The target is a 4,5-dioxygenase from Pseudomonadota: MIPADPARRSGESPAVESWHAHVYFDAATRDAAWALRERIVATFGAAMQMGRFHERPVGPHPRWSYQVAFKPEEFARIATWLALHHDGLDVFLHPNTGDALTDHRDRAIWIGRSHVLDLAVLGG

We start from this antibody Fv: VH: QVQLVQSGAEVKKPGASVKVSCKASGYTLILKLINWVRQATGQGLEWMGWMFFANGETGYAQKFQGRVTMTRNTSISTAYMELSSLRSEDTAVYYCARLLNIIPTDDDDSEGVWGQGTTVTVSS VL: QSVLTQPPSVSAAPGQKVTISCSGSSSYLRDNDVYWYQQLPGTAPKLLIYSNDERPSGIPDRFSGSKSGTSATLGITGLQTGDEADYYCGTDDFFRGRRFVFGGGTKLTVL

Predicted structure:
């Protein structure tokens, strides 16, 4: 059964309003994750929004993480940079289309190893 | 304690330019946006633009595009705002401020810091 | 222009509660966090509330913020004569060129 996605009813692909990249880490990789966070900010500045440095799982994320938010026109630049410079940390990217469950479940991009998300928190 | 200290009052004639400085003390600005805001007597706050201190990237409000230039000198932790082709309606107090955070406040106590203001009077 | 709308003035007596609204479209307020600034007469603005409802260190808990639908609200309880000031809401409009947008301001008079 297809969820009630307004864009699917109209026959159009949903618009991507933004992207999130979640950098995953744990206690052992905390310092590396922090260093990467500073490099992301220094490299991209106002082209992205850095999220809180979570030293616990939050939302659907099964690991410690922080979020990088950016506009679709920045995707090629930021995703390429993360692919080259993630320093062995796993990165979960997803679009934001207004349908969070579908965006995390069906539209995930992983740099490094993938992880099983807690999708139950995204029920809407 | 983080402070933003601005240069002193200026009196200018129409058609001239003014350059206001904003020096940070108490921490580094390198990964921070510096915003400029003005306020005419009895009026509200008017956002003029931001500058990313690390690389000098700027985003100007449409109203000031073409007349405003925001720069910095990283070695002395100082931001500058220059407004050209002055008119009488540019008479205002000009503030530098931390308004937009690329990084959330949980990483830094300096969010929300404003300079003391610089009065610019444009009169013939 | 009127992305964020505030009433031009509000008033209340010392000890009372007052609220100041900041109105915008529901999509705009959904997408953007709201900040509140206090400007005492003759001074620079000061951050009062960030991220819709968070207080910086040093701001007493009688100041509160909330956001719902088309409105953000600054609440002030236990009103003091020293609270007489102009209050501005503002937003970081990241997705439209990363612009900061201020409301028009509200003058609070303590009678």
């Amino acid at each position: 059964m297809i969820p009630a996605d307004p864009a699917r009813r109209s026959g159009e692909s949903p618009a991507v309003e933004s992207w999130h990249a979640h950098v995953y880490f744990d206690a052992a990789t905390r310092d590396a994750a922090w260093a990467l966070r500073e490099r992301i900010v220094a490299t991209f500045g106002a082209a992205m929004q850095m999220g809180r440095f979570h030293e616990r799982p939050v939302g659907p994320h099964p690991r410690w993480s922080y979020q990088v938010a950016f506009k679709p026109e920045e995707f090629a630049r930021i995703a390429t940079w993360l692919a080259l410079h993630h320093d062995g940390l796993d990165v979960f990217l997803h679009p934001n289309t207004g349908d969070a469950l579908t965006d995390h479940r069906d539209r995930a991009i992983w740099i490094g190893r993938s992880h099983v998300l807690d999708l139950a928190v995204l029920g809407g | 304690q983080v402070q933003l200290v601005q240069s002193g009052a200026e009196v200018k004639k129409p058609g001239a330019s003014v350059k206001v400085s904003c020096k940070a003390s108490g921490y580094t600005l390198i990964l921070k946006l510096i915003n400029w805001v003005r306020q005419a007597t009895g009026q509200g706050l008017e956002w003029m633009g931001w500058m990313f201190f690390a690389n000098g990237e700027t985003g100007y409000a449409q109203k000031f595009q073409g007349r405003v230039t925001m720069t910095r000198n990283t070695s002395i932790s100082t931001a500058y705002m220059e407004l050209s082709s002055l008119r009488s309606e540019d008479t205002a107090v000009y503030y530098c401020a931390r308004l937009l955070n690329i990084i959330p406040t949980d990483d830094d106590d300096s969010e929300g810091v404003w300079g003391q203001g610089t009065t610019v009077t444009v009169s013939s | 222009q009127s992305v964020l709308t505030q009433p031009p003035s509000v008033s209340a007596a010392p000890g009372q509660k007052v609220t100041i609204s900041c109105s915008g479209s529901s999509s705009y307020l959904r997408d953007n966090d709201v900040y509140w600034y206090q400007q005492l007469p003759g001074t620079a603005p000061k951050l009062l509330i960030y991220s819709n409802d968070e207080r910086p260190s040093g701001i007493p808990d009688r100041f509160s913020g909330s956001k719902s639908g088309t409105s953000a609200t600054l609440g002030i309880t236990g009103l003091q004569t020293g609270d007489e000031a102009d209050y501005y809401c503002g937003t970081d409009d990241f997705f439209r060129g990363r612009r900061f947008v201020f409301g028009g301001g509200t003058k609070l008079t303590v009678l």

H: and L: mark the heavy and light chains, each numbered sequentially. Residues without a prefix belong to the target.

Our site runs from a helix bearing V41 and A42 into a loop spanning G45 to R52, with S18 and A69 to K71 alongside. The heavy chain covers the helix and loop, while CDR-L3 reaches from the loop to that neighboring patch. All structures and binding effects here are computed, and only experiments could confirm them.

## Design 1

Let's begin with H:N101L + L:F95V. H:N101 makes a backbone hydrogen bond to Q49, and L:F95 rests against S18 and K71.

The pair is predicted to impair binding, so the starting design remains our baseline. No reliable pose emerges, leaving the cause open, though valine may be too short to replace the ring.

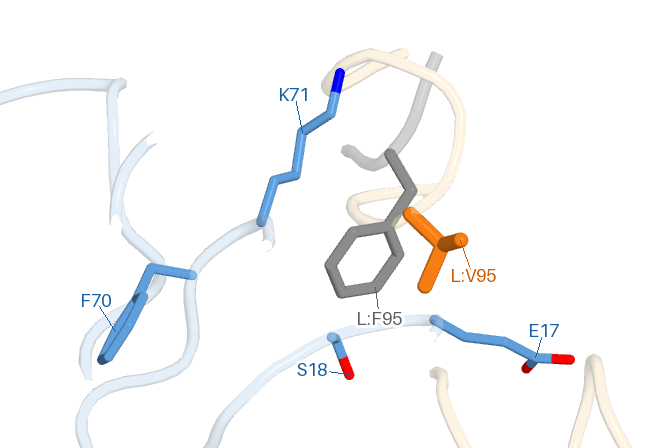
L:F95V near E17, S18, F70 and K71, with the old side chain gray, the new one orange and target residues blue. These views use one predicted model apiece and draw its polar contacts as dashes; some don't hold up in repeat predictions, and the text doesn't count them.

## Design 2

Next comes H:L33G + L:G97S. H:L33 only grazes A46, as L:G97 does K71.

Predicted affinity is much lower, and the baseline stays. The antibody cannot be placed with confidence. Adding one glycine and removing another may disturb the shapes of its loops.

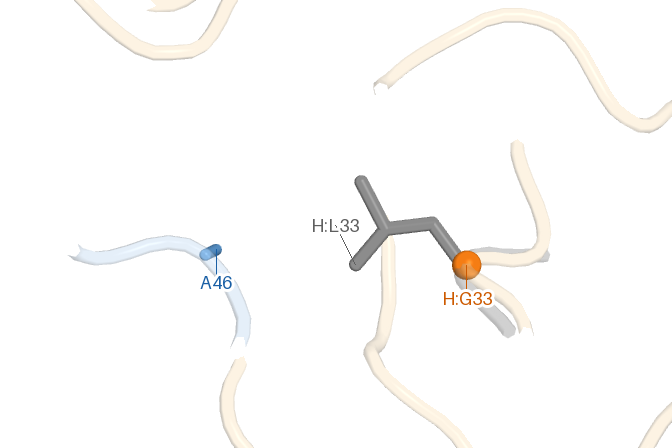
H:L33G beside A46, with the variant laid onto the earlier pose.

## Design 3

Now consider H:A54L + H:P104Q. H:A54 has no lasting target contact, while H:P104 lies against M50, G51 and R52.

This is predicted to improve binding and becomes the baseline. H:L54 reaches A42, and H:Q104 makes backbone hydrogen bonds with R37 and M50, although H:N101 and L:R98 lose their bonds to Q49. Either change could help: leucine adds nonpolar surface, and glutamine has the backbone NH that proline lacks.

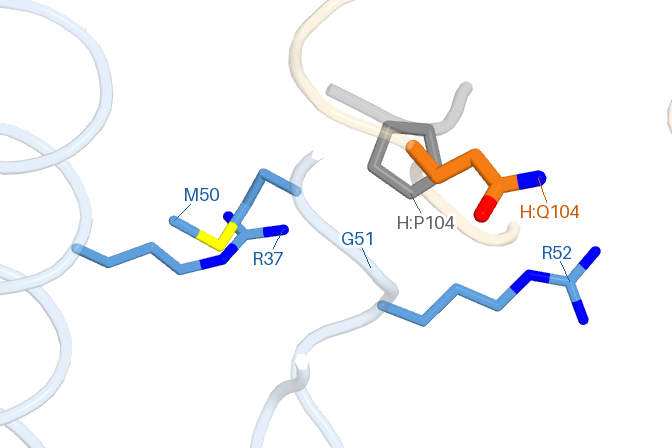
H:P104Q with R37, M50, G51 and R52.

## Design 4

In H:L31Y + L:F94N, the old leucine touches E38, V41 and A42, and the phenylalanine covers A47, M48, Q49 and F70.

The changes are predicted to destabilize the complex severely, and we keep neither. With no dependable pose, we can only suspect that tyrosine crowds the helix or that polar asparagine poorly replaces the ring.

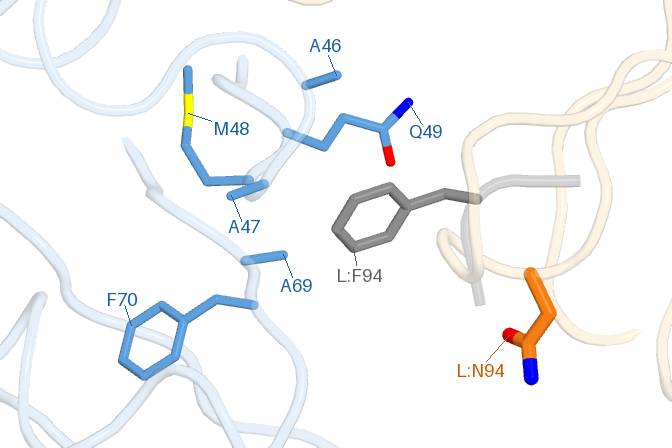
L:F94N laid onto the earlier pose, near A46 to Q49, A69 and F70.

## Design 5

H:I102M + L:F94V changes that same ring along with H:I102, which contacts V41, G45 and M48 and pairs backbones with M50.

Predicted affinity is lower, so the baseline holds. H:M102 merely brushes Q49 and M50, and L:V94 retains only Q49. Thinner packing and the missing backbone bond are plausible causes.

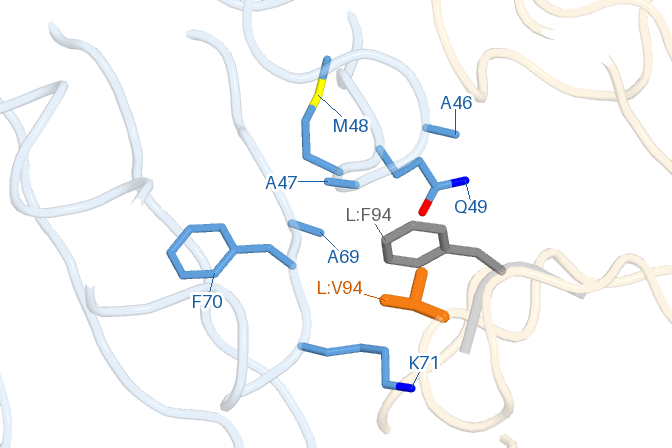
L:F94V amid A46 to Q49 and A69 to K71.

## Design 6

What about L:S51T + L:F94Y? L:S51 is just within reach of R52, and L:F94 still covers A47 to Q49 and F70.

The pair is predicted to be neutral and is not adopted. L:Y94 preserves the ring's contacts, adds K71, and hydrogen-bonds to the backbones of A47 and K71. L:T51 still skims R52, and H:T105 picks up W34. The aromatic ring seems to matter more than the added bonds.

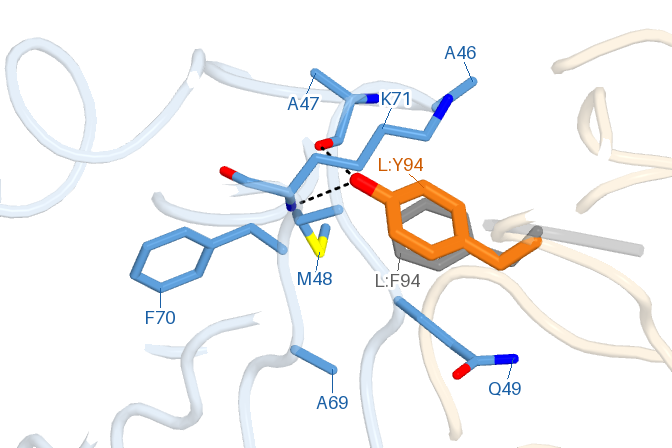
L:F94Y amid A46 to Q49 and A69 to K71.

## Design 7

Take H:I102W + L:D33E. H:I102 sits against V41, G45 and M48 while bonding to M50's backbone; L:D33 has no regular partner on the target.

Predicted affinity is higher, giving us a new baseline. H:W102 keeps the M50 bond and now leans on Q49, while L:E33 remains unengaged. A broad ring may suit this loop, though we cannot separate the two changes.

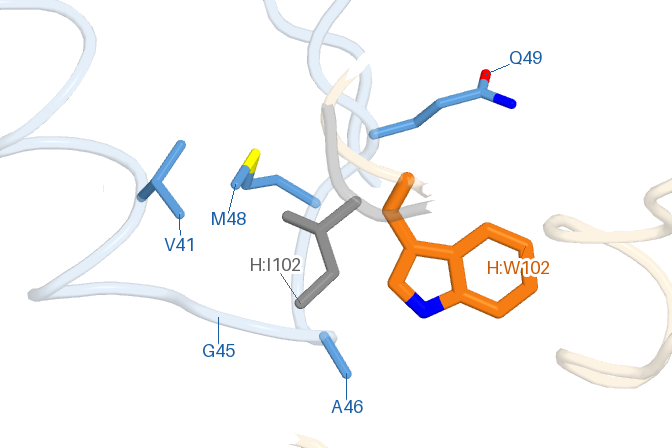
H:I102W with V41, G45, A46, M48 and Q49.

## Design 8

H:L54G + L:R98Y replaces the leucine on A42 and an arginine that hydrogen-bonds to A46's backbone.

It is predicted to be strongly deleterious, and we drop it. L:Y98 bonds to the backbones of A46 and M48, and L:E54 gains a salt bridge to the target's R56. But H:G54 leaves A42, L:F94 loses M48, and L:F95 loses A69 and F70. The lost packing apparently outweighs the gains.

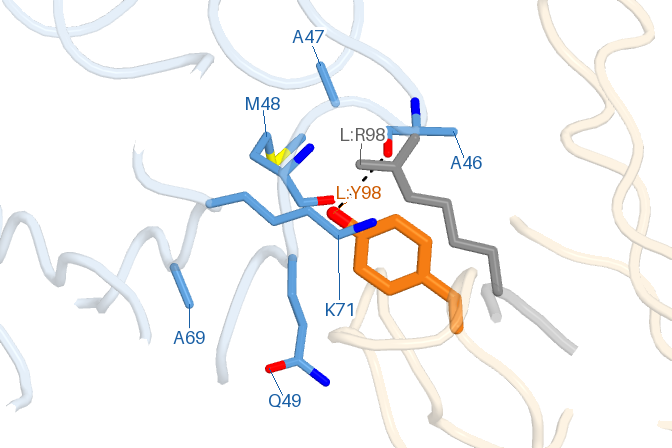
L:R98Y near A46 to Q49, A69 and K71.

## Design 9

We turn to H:I34V + H:T105I. H:I34 makes no persistent target contact, and H:T105 lightly touches W34 and R37.

Together they are predicted to stabilize the complex, and both join the baseline. H:I105 settles against R37, E38 and V41, probably burying more of the helix. H:V34 stays off the target but might contribute indirectly.

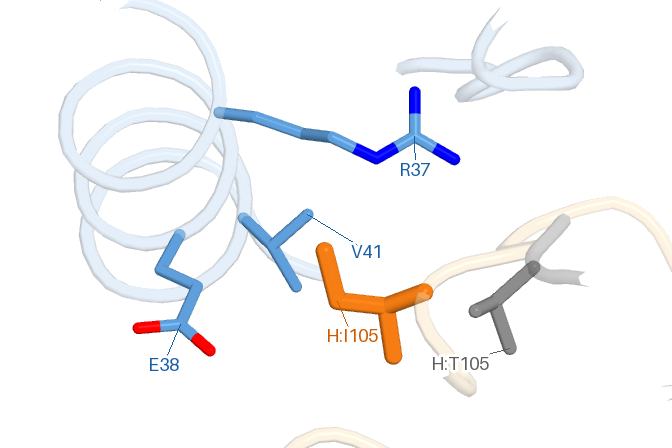
H:T105I with R37, E38 and V41, the old binder laid onto the new pose.

## Design 10

Here we have H:F52T + L:S51D. H:F52 lies over V41 and G45, and L:S51 by now touches and hydrogen-bonds to R52.

The combination is predicted to impair binding greatly, so the baseline stands. No trustworthy pose is available. Aspartate could in principle pair with arginine, but losing the ring over V41 and G45 may cost far more.

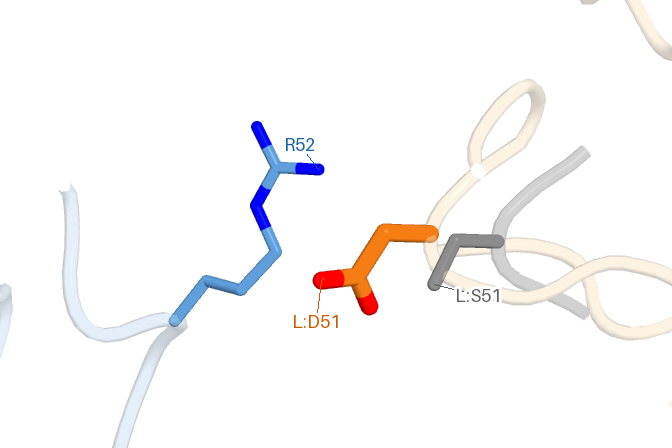
L:S51D beside R52.

## Design 11

H:L54I + L:E33I alters the leucine against A42 and a glutamate that now grazes R52.

Predicted affinity is far lower, and neither change survives. H:I54 scarcely reaches A42, and L:I33 only brushes Q49. L:F95 loses A69 but gains a backbone bond to K71, while L:D31 approaches the like-charged E17. Isoleucine's branching near the backbone may fit poorly, and repulsion could add to the cost.

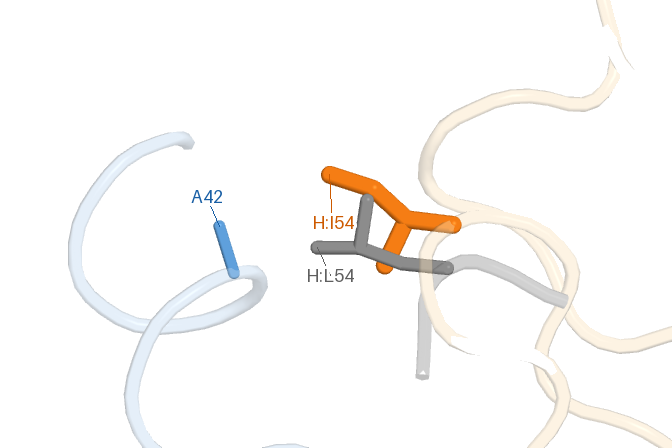
H:L54I beside A42.

## Design 12

With H:L100P + L:Y28I, neither original residue is in steady contact with the target.

The pair is predicted to be beneficial, and we carry it forward. Neither new residue engages the target, and H:I105 loses V41, so contacts do not explain the gain. Perhaps proline restricts CDR-H3 to a useful shape.

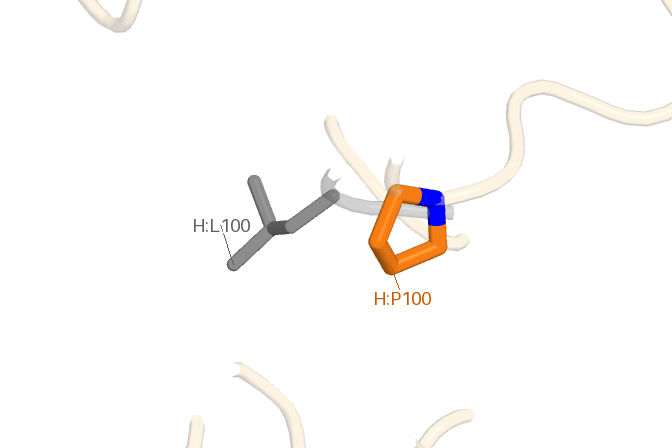
H:L100P, with no target residue close enough to draw.

## Design 13

Now to H:W102G + H:Q104D. Both old residues pair backbones with M50. H:W102 also rests on Q49, while H:Q104 bonds to R37 and R52.

This is predicted to destabilize the complex, so we set it aside. H:G102 retains the M50 bond but loses Q49, and H:D104 only skims R37. Neighboring residues gain contacts, seemingly too little to compensate.

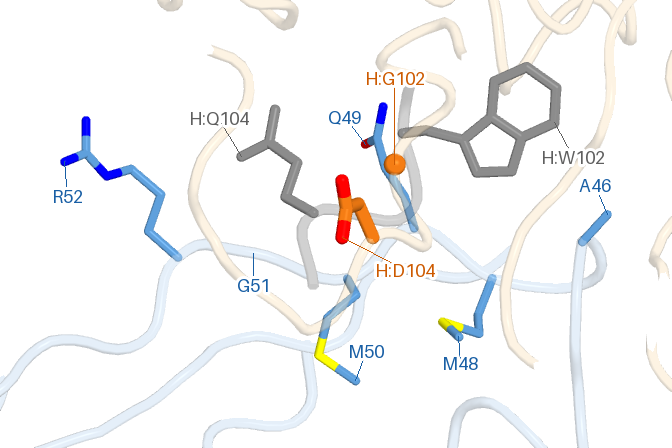
H:W102G + H:Q104D with A46 and M48 to R52.

## Design 14

H:L54V + H:W102D exchanges the leucine on A42 and the tryptophan that meets Q49 and M50.

The effect is predicted to be highly deleterious, leaving the baseline in place. H:V54 loses A42, and H:D102 hardly reaches Q49 and lacks the M50 bond. Several other helix contacts go too. Both side chains may be too short, and a charge is costly to bury.

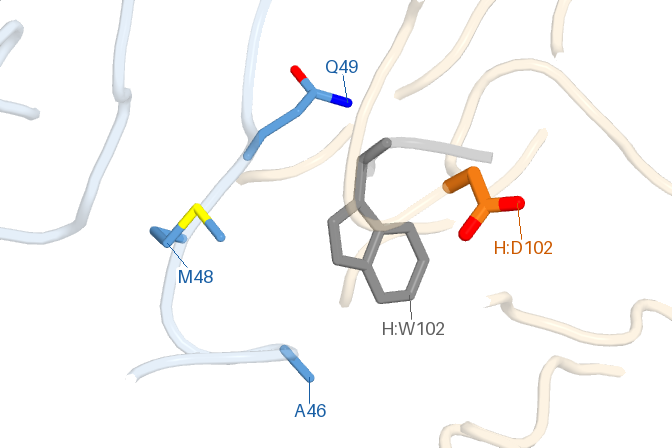
H:W102D near A46, M48 and Q49.

## Design 15

H:Q104P + H:S110E restores proline where glutamine bonds to R37, M50 and R52. H:S110 has no stable target contact.

These changes are predicted to impair binding and are not kept. H:P104 lies against M50, G51 and R52 without those bonds, and several helix contacts disappear. Since H:E110 stays clear of the target, proline is the likelier cause.

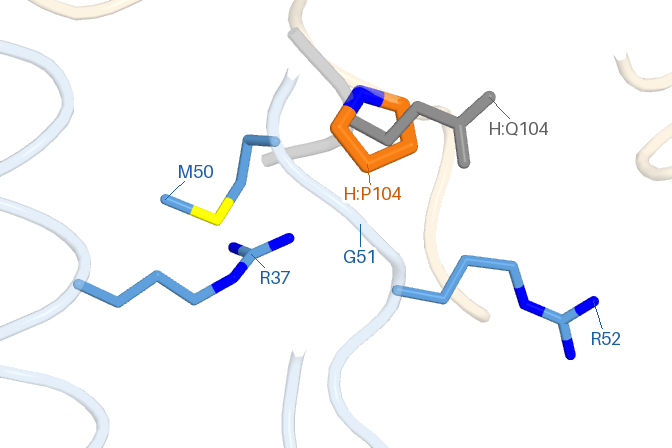
H:Q104P with R37, M50, G51 and R52.

## Design 16

Consider H:W102F + H:I105T. The tryptophan contacts Q49 and bonds to M50, and the isoleucine touches E38.

Predicted affinity is about the same, so the baseline is unchanged. H:F102 keeps Q49 and the M50 bond and adds A46. R52 loses its bond to H:Q104 but gains H:T105, H:E111 and L:Y35 as partners. A smaller ring appears adequate, though opposing effects could be cancelling.

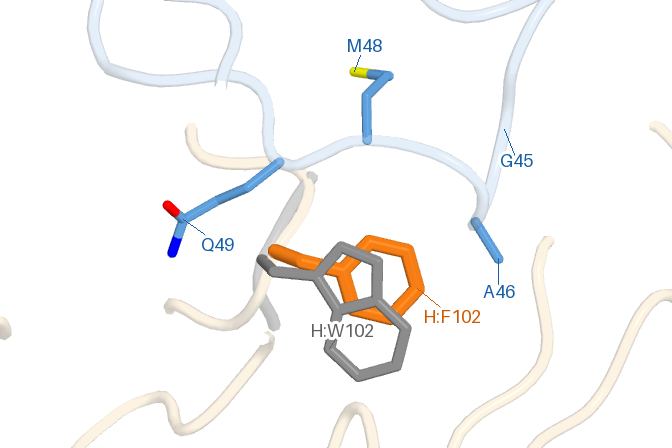
H:W102F near G45, A46, M48 and Q49.

## What the predictions favor

Our best is design 12, with much higher predicted affinity than the start. It carries H:I34V + H:A54L + H:L100P + H:I102W + H:P104Q + H:T105I + L:Y28I + L:D33E.

Its sequence is: VH: QVQLVQSGAEVKKPGASVKVSCKASGYTLILKLVNWVRQATGQGLEWMGWMFFLNGETGYAQKFQGRVTMTRNTSISTAYMELSSLRSEDTAVYYCARLPNWIQIDDDDSEGVWGQGTTVTVSS VL: QSVLTQPPSVSAAPGQKVTISCSGSSSILRDNEVYWYQQLPGTAPKLLIYSNDERPSGIPDRFSGSKSGTSATLGITGLQTGDEADYYCGTDDFFRGRRFVFGGGTKLTVL

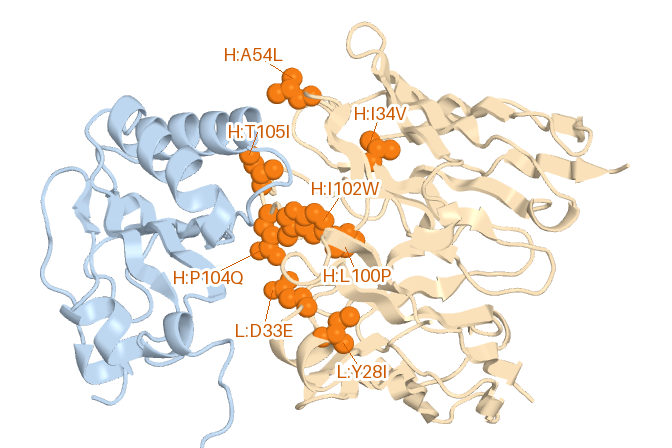
The whole final complex, target pale blue and binder pale orange, with side chains that differ from the start as orange spheres.

So what does this target want? Changes always come in pairs here, so lessons about single positions are inferences.

Around the helix, the predictions favor nonpolar cover: H:L31, H:F52 and H:I103 on V41, H:W50 on nearby A46, and leucine at H:54 on A42. Isoleucine at H:105 touches E38, though threonine is tolerated alongside H:F102.

Along the loop, they favor backbone pairing with M50, using tryptophan or phenylalanine at H:102 to cover Q49 and glutamine at H:104 to link R37 and R52. R52 also takes a salt bridge from L:E33 and a hydrogen bond from L:S51. In CDR-L3, the favored arrangement has phenylalanine or tyrosine at L:94, L:F95 against S18 and A69 to K71, and L:R98 bonded to A46's backbone.

The predictions argue against glycine, valine or isoleucine at H:54; glycine, aspartate or methionine at H:102; proline or aspartate at H:104; and small replacements for the rings at H:52, L:94 and L:95. Above all, they favor preserving close packing and the M50 backbone bonds over simply adding polar contacts.